User: Here are the target, a PAC domain-containing protein from a bioreactor metagenome, and a 66-residue minibinder.

Target: MKKIKDEFETFNRLAKGIAAQFGEKCEVVLHDYEQPFDHTIIAIENGHVTGRKIGDSSTNLGLEVMKGSTGGDDKYSYITQTKNGKILKSSTVYLRDEAGAAVGSLCINFDITDLKMAESSIRAITNSASQDTKEVITNDIGEMLEALIWQSIEYVGIPVAHMSREDKIKGLSFLEEKGAFLIKKSGDRVSKAYDISKYTLYNYLDDAKFLKSDNIEQQAKE

Starting binder: SVEAIRKEMRENEREMRAEYQAEVAQVRREGIDVEAKLARARRIYRKAMADDEEEMNELIEEARNQ

The predicted pose of the binder on its target:
């Protein structure tokens, strides 16, 4: 593709399809960077989301790409906010010529404001009392590890004091799949939470790998 | 405190050693795949001891920098 207009019909149909799939809260914008910076929009669906129309300007993100573009710098699922306070989950796909230069973009701006309000209401009910009454600001990585440990115990569904060996292997397998053991000092925290030594912890994790390998081998087709 | 962390480290090492030795004795009593099971037990024991030492030493460094 040399110019956006060379494939305009395809991109315009994609914009319409995406907007139709996700409804009136999903704005899709097609930018042509051959246009002046203050009117790059050549196609738009559900423009009421940001209050924009054909001939309106690019965003600050589009401007940054024009100033110092790098290959592979599409940006997905980032949060933006409109002037009137809407919270958007946005994605920007840069459309490039054969040399890799950005010649335009397809932008998706999904208004998630109502979903965020519903999420907040759900969290107000579903959060545990200990989580709600304890604000720990000093260690975001530690908070993530503690949340994963809690999730593993909830996944098993049995208090740790009553867990069998197989129950603990189930919870530890959950933690392994979630990447909990990539976190520094995770072995110490997980072993304490499950009331086992680090030796027993690694024994159980090794057993979990053996059991998975047996299932894969037994299910392998001949 | 550094001293509390070092005490915990010694207690962890004693506990893990006792568990490892009990497993070695059990493998020998059962007499099934003894060399492979002992090799597995040694590998896990070495990993557990190394990880405990690394984690405890990091806690000691953090305590000294506080």
């Amino acid at each position: 593709m040399k110019k956006i207009k060379d494939e305009f019909e395809t991109f315009n149909r994609l914009a319409k399809g995406i907007a139709a799939q996700f409804g009136e809260k999903c704005e899709v914008v097609l930018h042509d960077y051959e246009q002046p910076f203050d009117h790059t929009i050549i196609a738009i669906e559900n423009g009421h989301v940001t209050g924009r129309k054909i001939g309106d300007s690019s965003t600050n993100l589009g401007l940054e790409v024009m100033k110092g573009s790098t290959g592979g710098d599409d940006k997905y699922s980032y949060i933006t906010q409109t002037k009137n306070g809407k919270i958007l989950k946005s994605s920007t796909v840069y459309l490039r010529d054969e040399a890799g230069a950005a010649v335009g973009s397809l932008c998706i701006n999904f208004d998630i404001t109502d979903l965020k309000m519903a999420e907040s209401s759900i969290r107000a009910i579903t959060n545990s009392a200990s989580q709600d009454t304890k604000e720990v600001i000093t260690n975001d990585i530690g908070e993530m590890l503690e949340a994963l440990i809690w999730q593993s115990i909830e996944y098993v569904g049995i208090p740790v004091a009553h867990m069998s060996r197989e129950d603990k292997i189930k919870g530890l397998s959950f933690l392994e799949e979630k990447g909990a053991f990539l976190i520094k000092k995770s072995g110490d925290r997980v072993s304490k939470a499950y009331d086992i030594s680090k030796y027993t912890l690694y024994n159980y994790l090794d057993d979990a790998k053996f059991l998975k390998s047996d299932n894969i081998e037994q299910q392998a087709k001949e | 405190s550094v001293e509390a962390i070092r005490k915990e480290m010694r207690e962890n090492e004693r506990e893990m050693r006792a568990e490892y030795q009990a497993e070695v004795a059990q493998v020998r009593r059962e007499g099934i795949d003894v060399e492979a099971k002992l090799a597995r037990a040694r590998r896990i024991y070495r990993k557990a001891m190394a990880d405990d030492e690394e984690e405890m030493n990091e806690l000691i460094e953090e305590a000294r920098n506080q």

Where do they meet?

Expert: Binder helices 1 and 2 cover a mostly helical patch between target K184 and D207, where Y199 and Y202 lie among charged and polar residues. The structures are predictions, and every binding outcome is computed from their interfaces rather than measured.

User: The first trial makes M16N and I44L in the binder. What happens?

Expert: Predicted affinity decreases, so the start remains the running best. On helix 1, M16 lies against target K198 and Y199, whereas N16 hydrogen-bonds to their backbone and rests only on Y199. On helix 2, L44 keeps isoleucine's neighbours. Lost nonpolar contact at 16 may matter, but neither substitution is isolated.

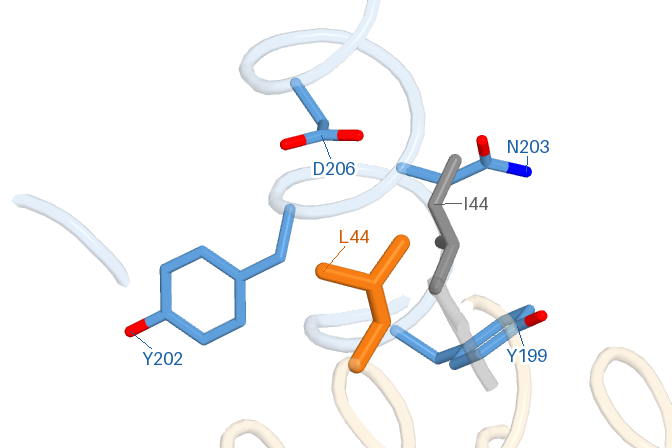
I44L beside target Y199, Y202, N203 and D206, with the old side chain gray, the new one orange and target residues blue. Here and below, any dashes link polar atoms that lie close in one sampled model; the description keeps to bonds found in a majority of the models.

User: What about D52G with E62D, both on helix 2?

Expert: Computed binding is about level, and neither is kept. D52 loses its salt bridge to target K198, and E62 its bridge to K185. Binder D51 now meets K198 and E58 pairs with K185, which may compensate.

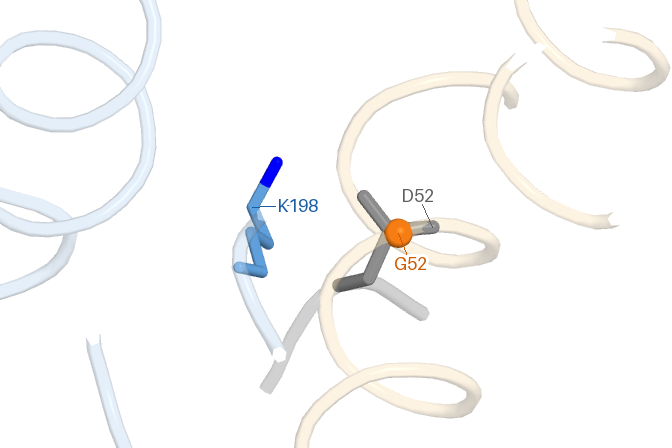
D52G beside target K198.

User: And E19D with D51V?

Expert: Predicted affinity increases, making this the running best. On helix 1, the shorter D19 still hydrogen-bonds to target S197 and T200 and touches Y199. On helix 2, V51 gives up a hydrogen bond to Y202 but stays against it. A nonpolar group may suit that ring, though either substitution could be responsible.

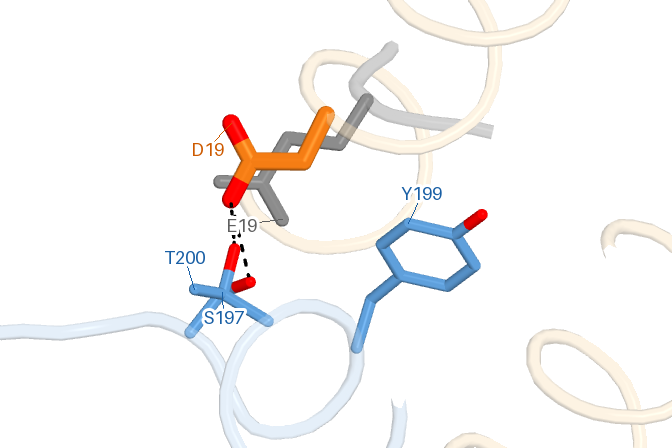
E19D with target S197, Y199 and T200.

User: Next, Y20M and E23N on helix 1?

Expert: A large predicted loss, with no reliable placement of the binder. In the running best, both residues touch target Y199, and E23 hydrogen-bonds to it. Removing the ring, shortening the polar side chain, or both may undo that fit.

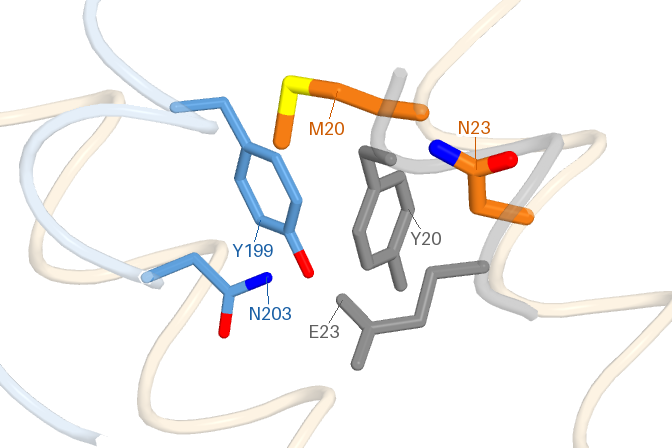
Y20M and E23N superposed near target Y199 and N203.

User: What does D52N do?

Expert: Predicted affinity is essentially unchanged, so D52 stays. A hydrogen bond replaces the salt bridge to target K198, suggesting the charge here is dispensable.

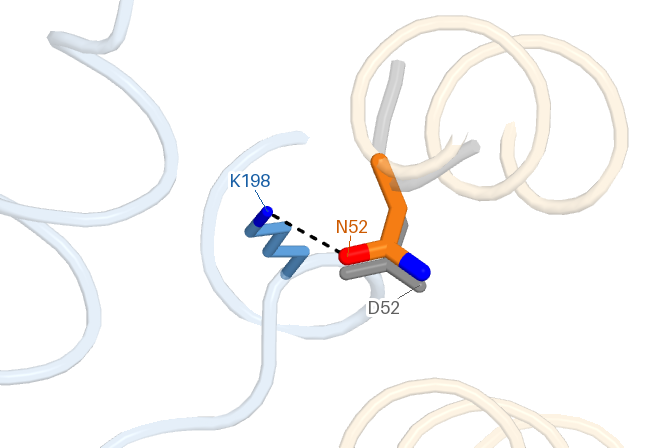
D52N next to target K198.

User: And E58D, on helix 2?

Expert: Computed binding holds steady, and E58 stays. It only grazes target K184 and K185, while D58 forms a salt bridge with K184. Such an exposed pairing may add little.

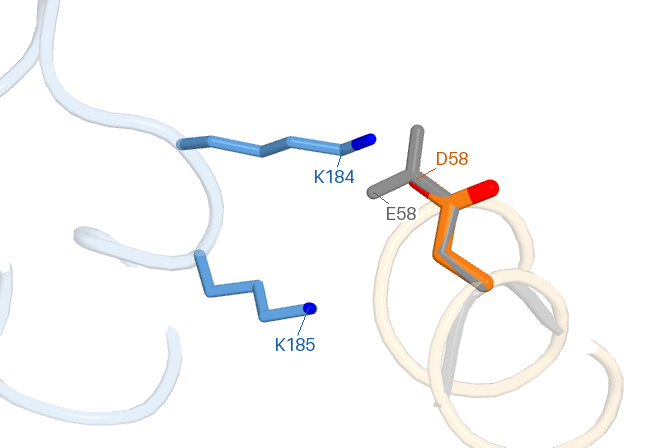
E58D superposed near target K184 and K185.

User: How does E15R fare, on helix 1?

Expert: It is expected to enhance affinity and joins the running best. E15 hardly reaches target S197, whereas R15 forms a salt bridge with D195. A long, positive side chain seems to suit this acidic loop residue.

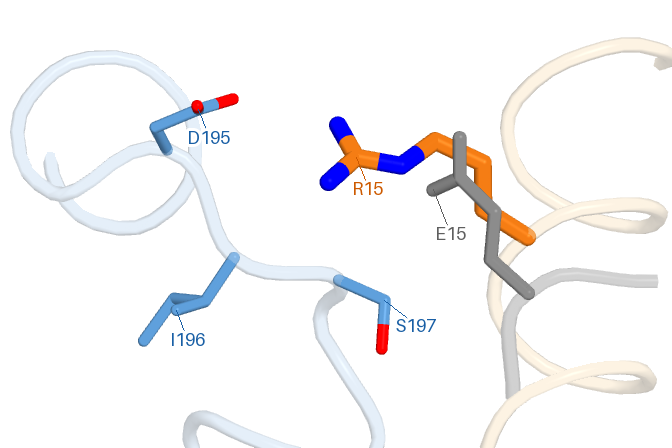
E15R with target D195, I196 and S197.

User: What about D52F and L59V?

Expert: Computed binding goes down sharply. F52 scarcely meets target K198, and the smaller V59, on helix 2, loses leucine's contact with K185. Since glycine and asparagine are tolerated at 52, the ring's bulk or the change at 59 is a likelier cause than the missing charge.

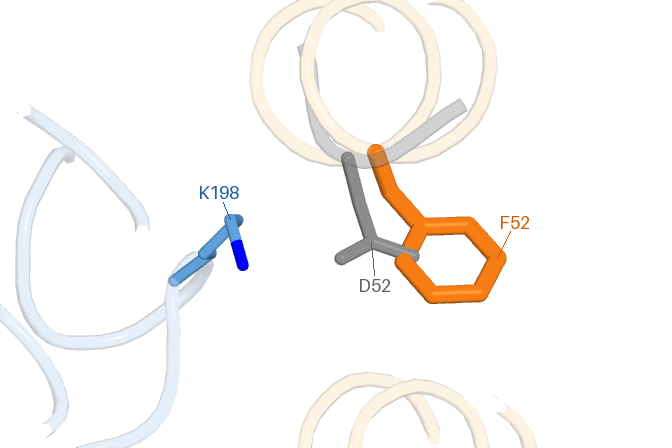
D52F beside target K198.

User: And I44Y?

Expert: Predicted affinity decreases greatly. I44 nestles among target Y199, Y202, N203 and D206. Tyrosine gains a hydrogen bond to D206 but leaves Y202, while binder R43 loses its salt bridge to D206 and R40 its hydrogen bond to the N203 backbone. The ring probably crowds this spot.

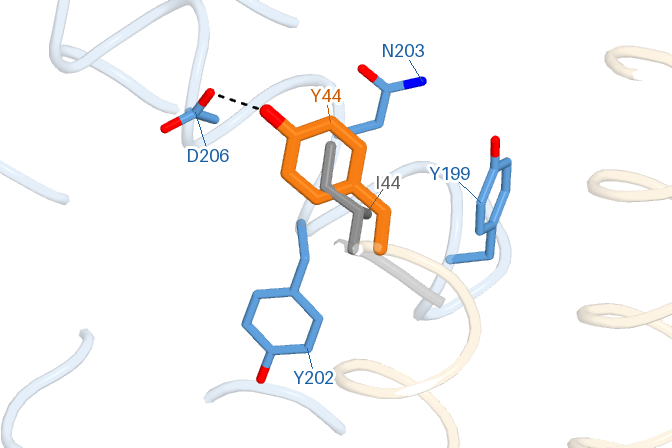
I44Y among target Y199, Y202, N203 and D206.

User: V51L together with E55V?

Expert: The pair is expected to reduce affinity severely, and the binder's position becomes uncertain. V51 rests on target Y202. E55, on helix 2, hydrogen-bonds to the backbone of G187 and D188 and pairs with K198. Valine's side chain can do neither, though the larger L51 may also contribute.

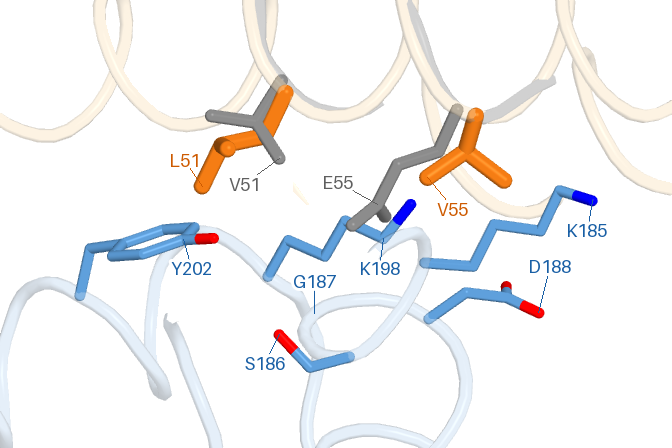
E55V and V51L superposed near target K185, G187, D188, K198 and Y202.

User: What of Y20W with A41G?

Expert: Computed binding drops steeply, with no dependable bound structure. Y20 lies against target Y199, which A41 on helix 2 only brushes. Tryptophan may be too big, or glycine may loosen the helix.

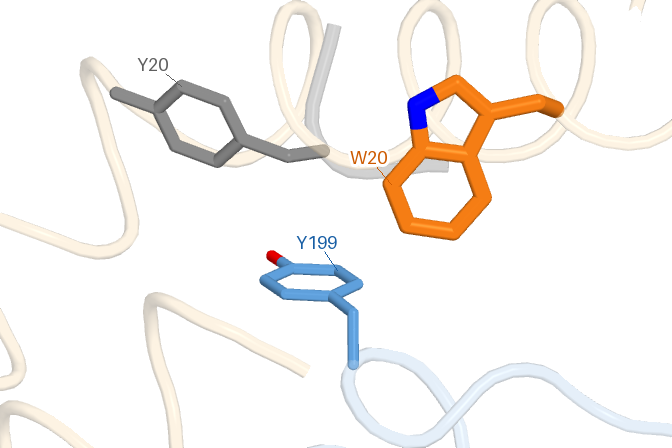
Y20W superposed near target Y199.

User: And R43N with E55F, both on helix 2?

Expert: A large predicted loss, and the binder cannot be placed with confidence. Asparagine lacks the charge for R43's salt bridge to target D206, and phenylalanine cannot supply E55's polar bonds. Either could matter.

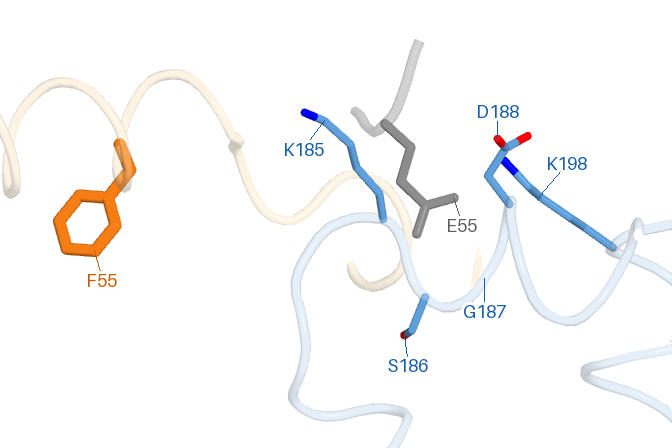
E55F superposed near target K185, G187, D188 and K198.

User: What does M16E do?

Expert: It is expected to reduce affinity. Glutamate still touches target K198 and Y199, but binder A48 loses Y199 and E55 loses G187. A charged group probably suits this spot less than methionine's nonpolar chain does.

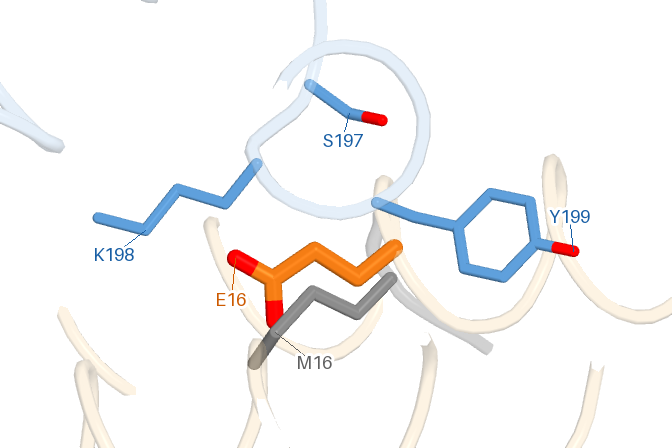
M16E superposed near target S197, K198 and Y199.

User: And E8D, on helix 1?

Expert: Predicted affinity stays much the same, so E8 remains. Either acid pairs with target K192 while sitting near the like-charged D188, so length appears unimportant.

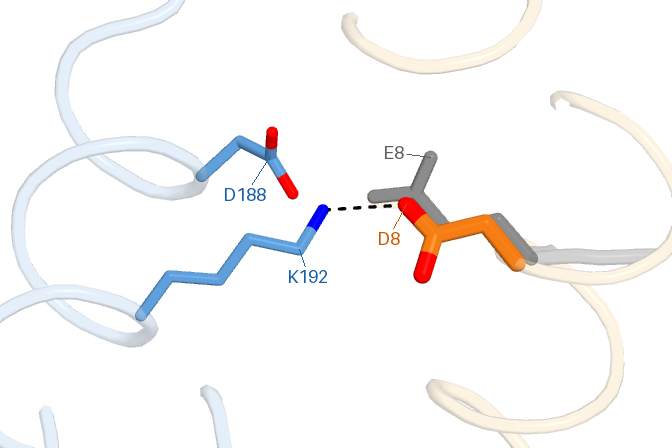
E8D with target D188 and K192.

User: How about M16S and E55W?

Expert: Computed binding goes down. S16 hydrogen-bonds to the backbone of target K198 and Y199, but no longer rests against K198. W55 touches only K185, giving up glutamate's hydrogen bonds and salt bridge. The contacts don't explain why this loss is milder than in the other trials changing E55.

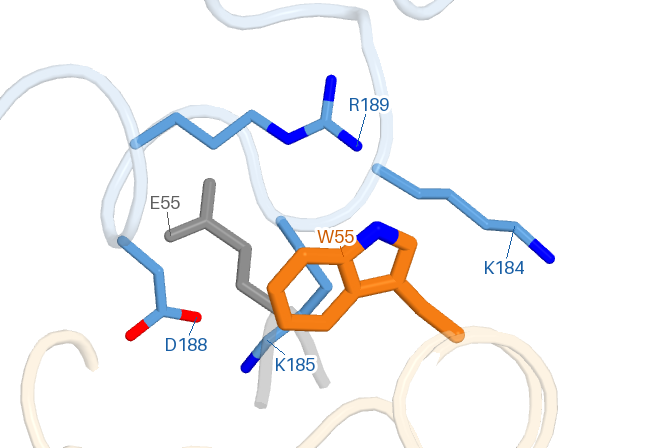
E55W superposed near target K184, K185, D188 and R189.

User: And M16Q with R40Q?

Expert: Predicted affinity falls a long way. Q16 hydrogen-bonds to the backbone of target Y199 but leaves K198. On helix 2, R40 hydrogen-bonds to N203 and forms salt bridges with D206 and D207, whereas Q40 merely skims D206. Losing that network plausibly adds to the cost of replacing M16, though the shares are unknown.

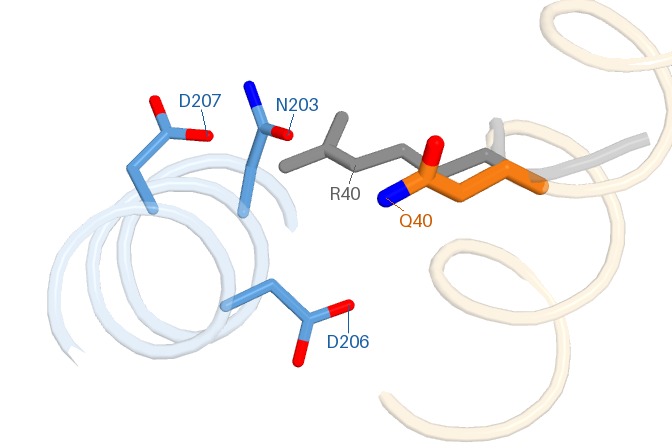
R40Q with target N203, D206 and D207.

User: What about E23L?

Expert: A large predicted loss, leaving no trustworthy arrangement of the complex. Leucine cannot make E23's hydrogen bond to target Y199. Together with the trial containing the shorter N23, this suggests a need for both polarity and reach.

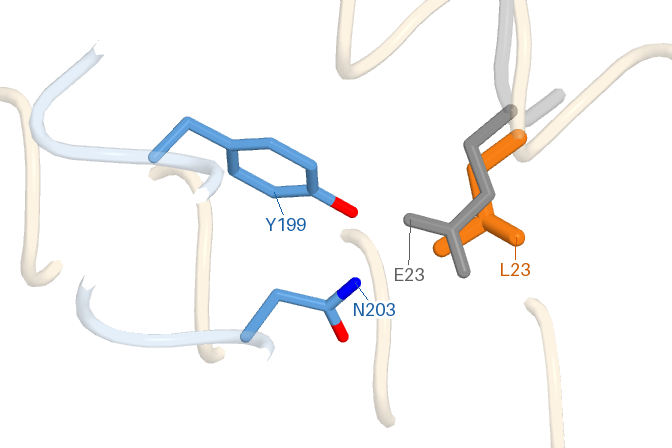
E23L near target Y199 and N203.

User: Which design comes out best overall?

Expert: The one carrying E15R, E19D and D51V. Its predicted affinity is far above the start's, and its interface is modelled with confidence.

Final binder: SVEAIRKEMRENERRMRADYQAEVAQVRREGIDVEAKLARARRIYRKAMAVDEEEMNELIEEARNQ

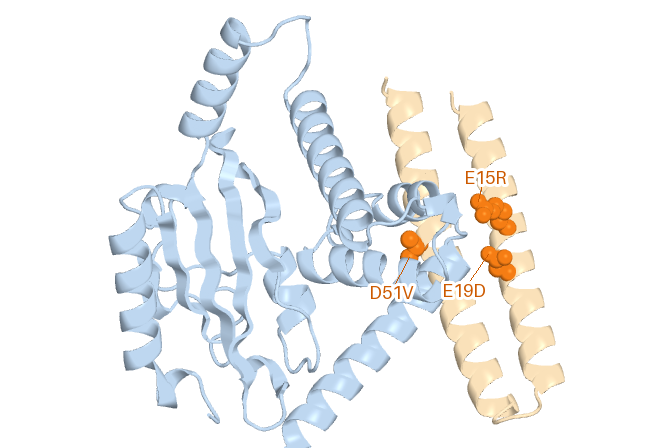
The final complex, with the target pale blue, the binder pale orange and side chains that differ from the start as orange spheres.

User: So what does this target want from a binder?

Expert: The predictions favor a close fit around target Y199 and Y202, with nonpolar M16, branched I44 and a long hydrogen-bonding E23, each supported by a single substitution. Y20 looks worth keeping, although it changes only in pairs. D19 and V51 are favored together.

Around that centre, they favor complementary charges: R15 for target D195 and, on evidence from paired substitutions, R40 and R43 for the acidic patch at D206 and D207, and E55 for K198 and the backbone of G187 and D188. Binder positions 8, 52, 58 and 62 appear to tolerate modest changes.

They disfavor polar replacements at 16, a bulky ring at 44, leucine at 23 and, less certainly, hydrophobic residues at 55. An added hydrogen bond is not expected to help if it disturbs the surrounding fit.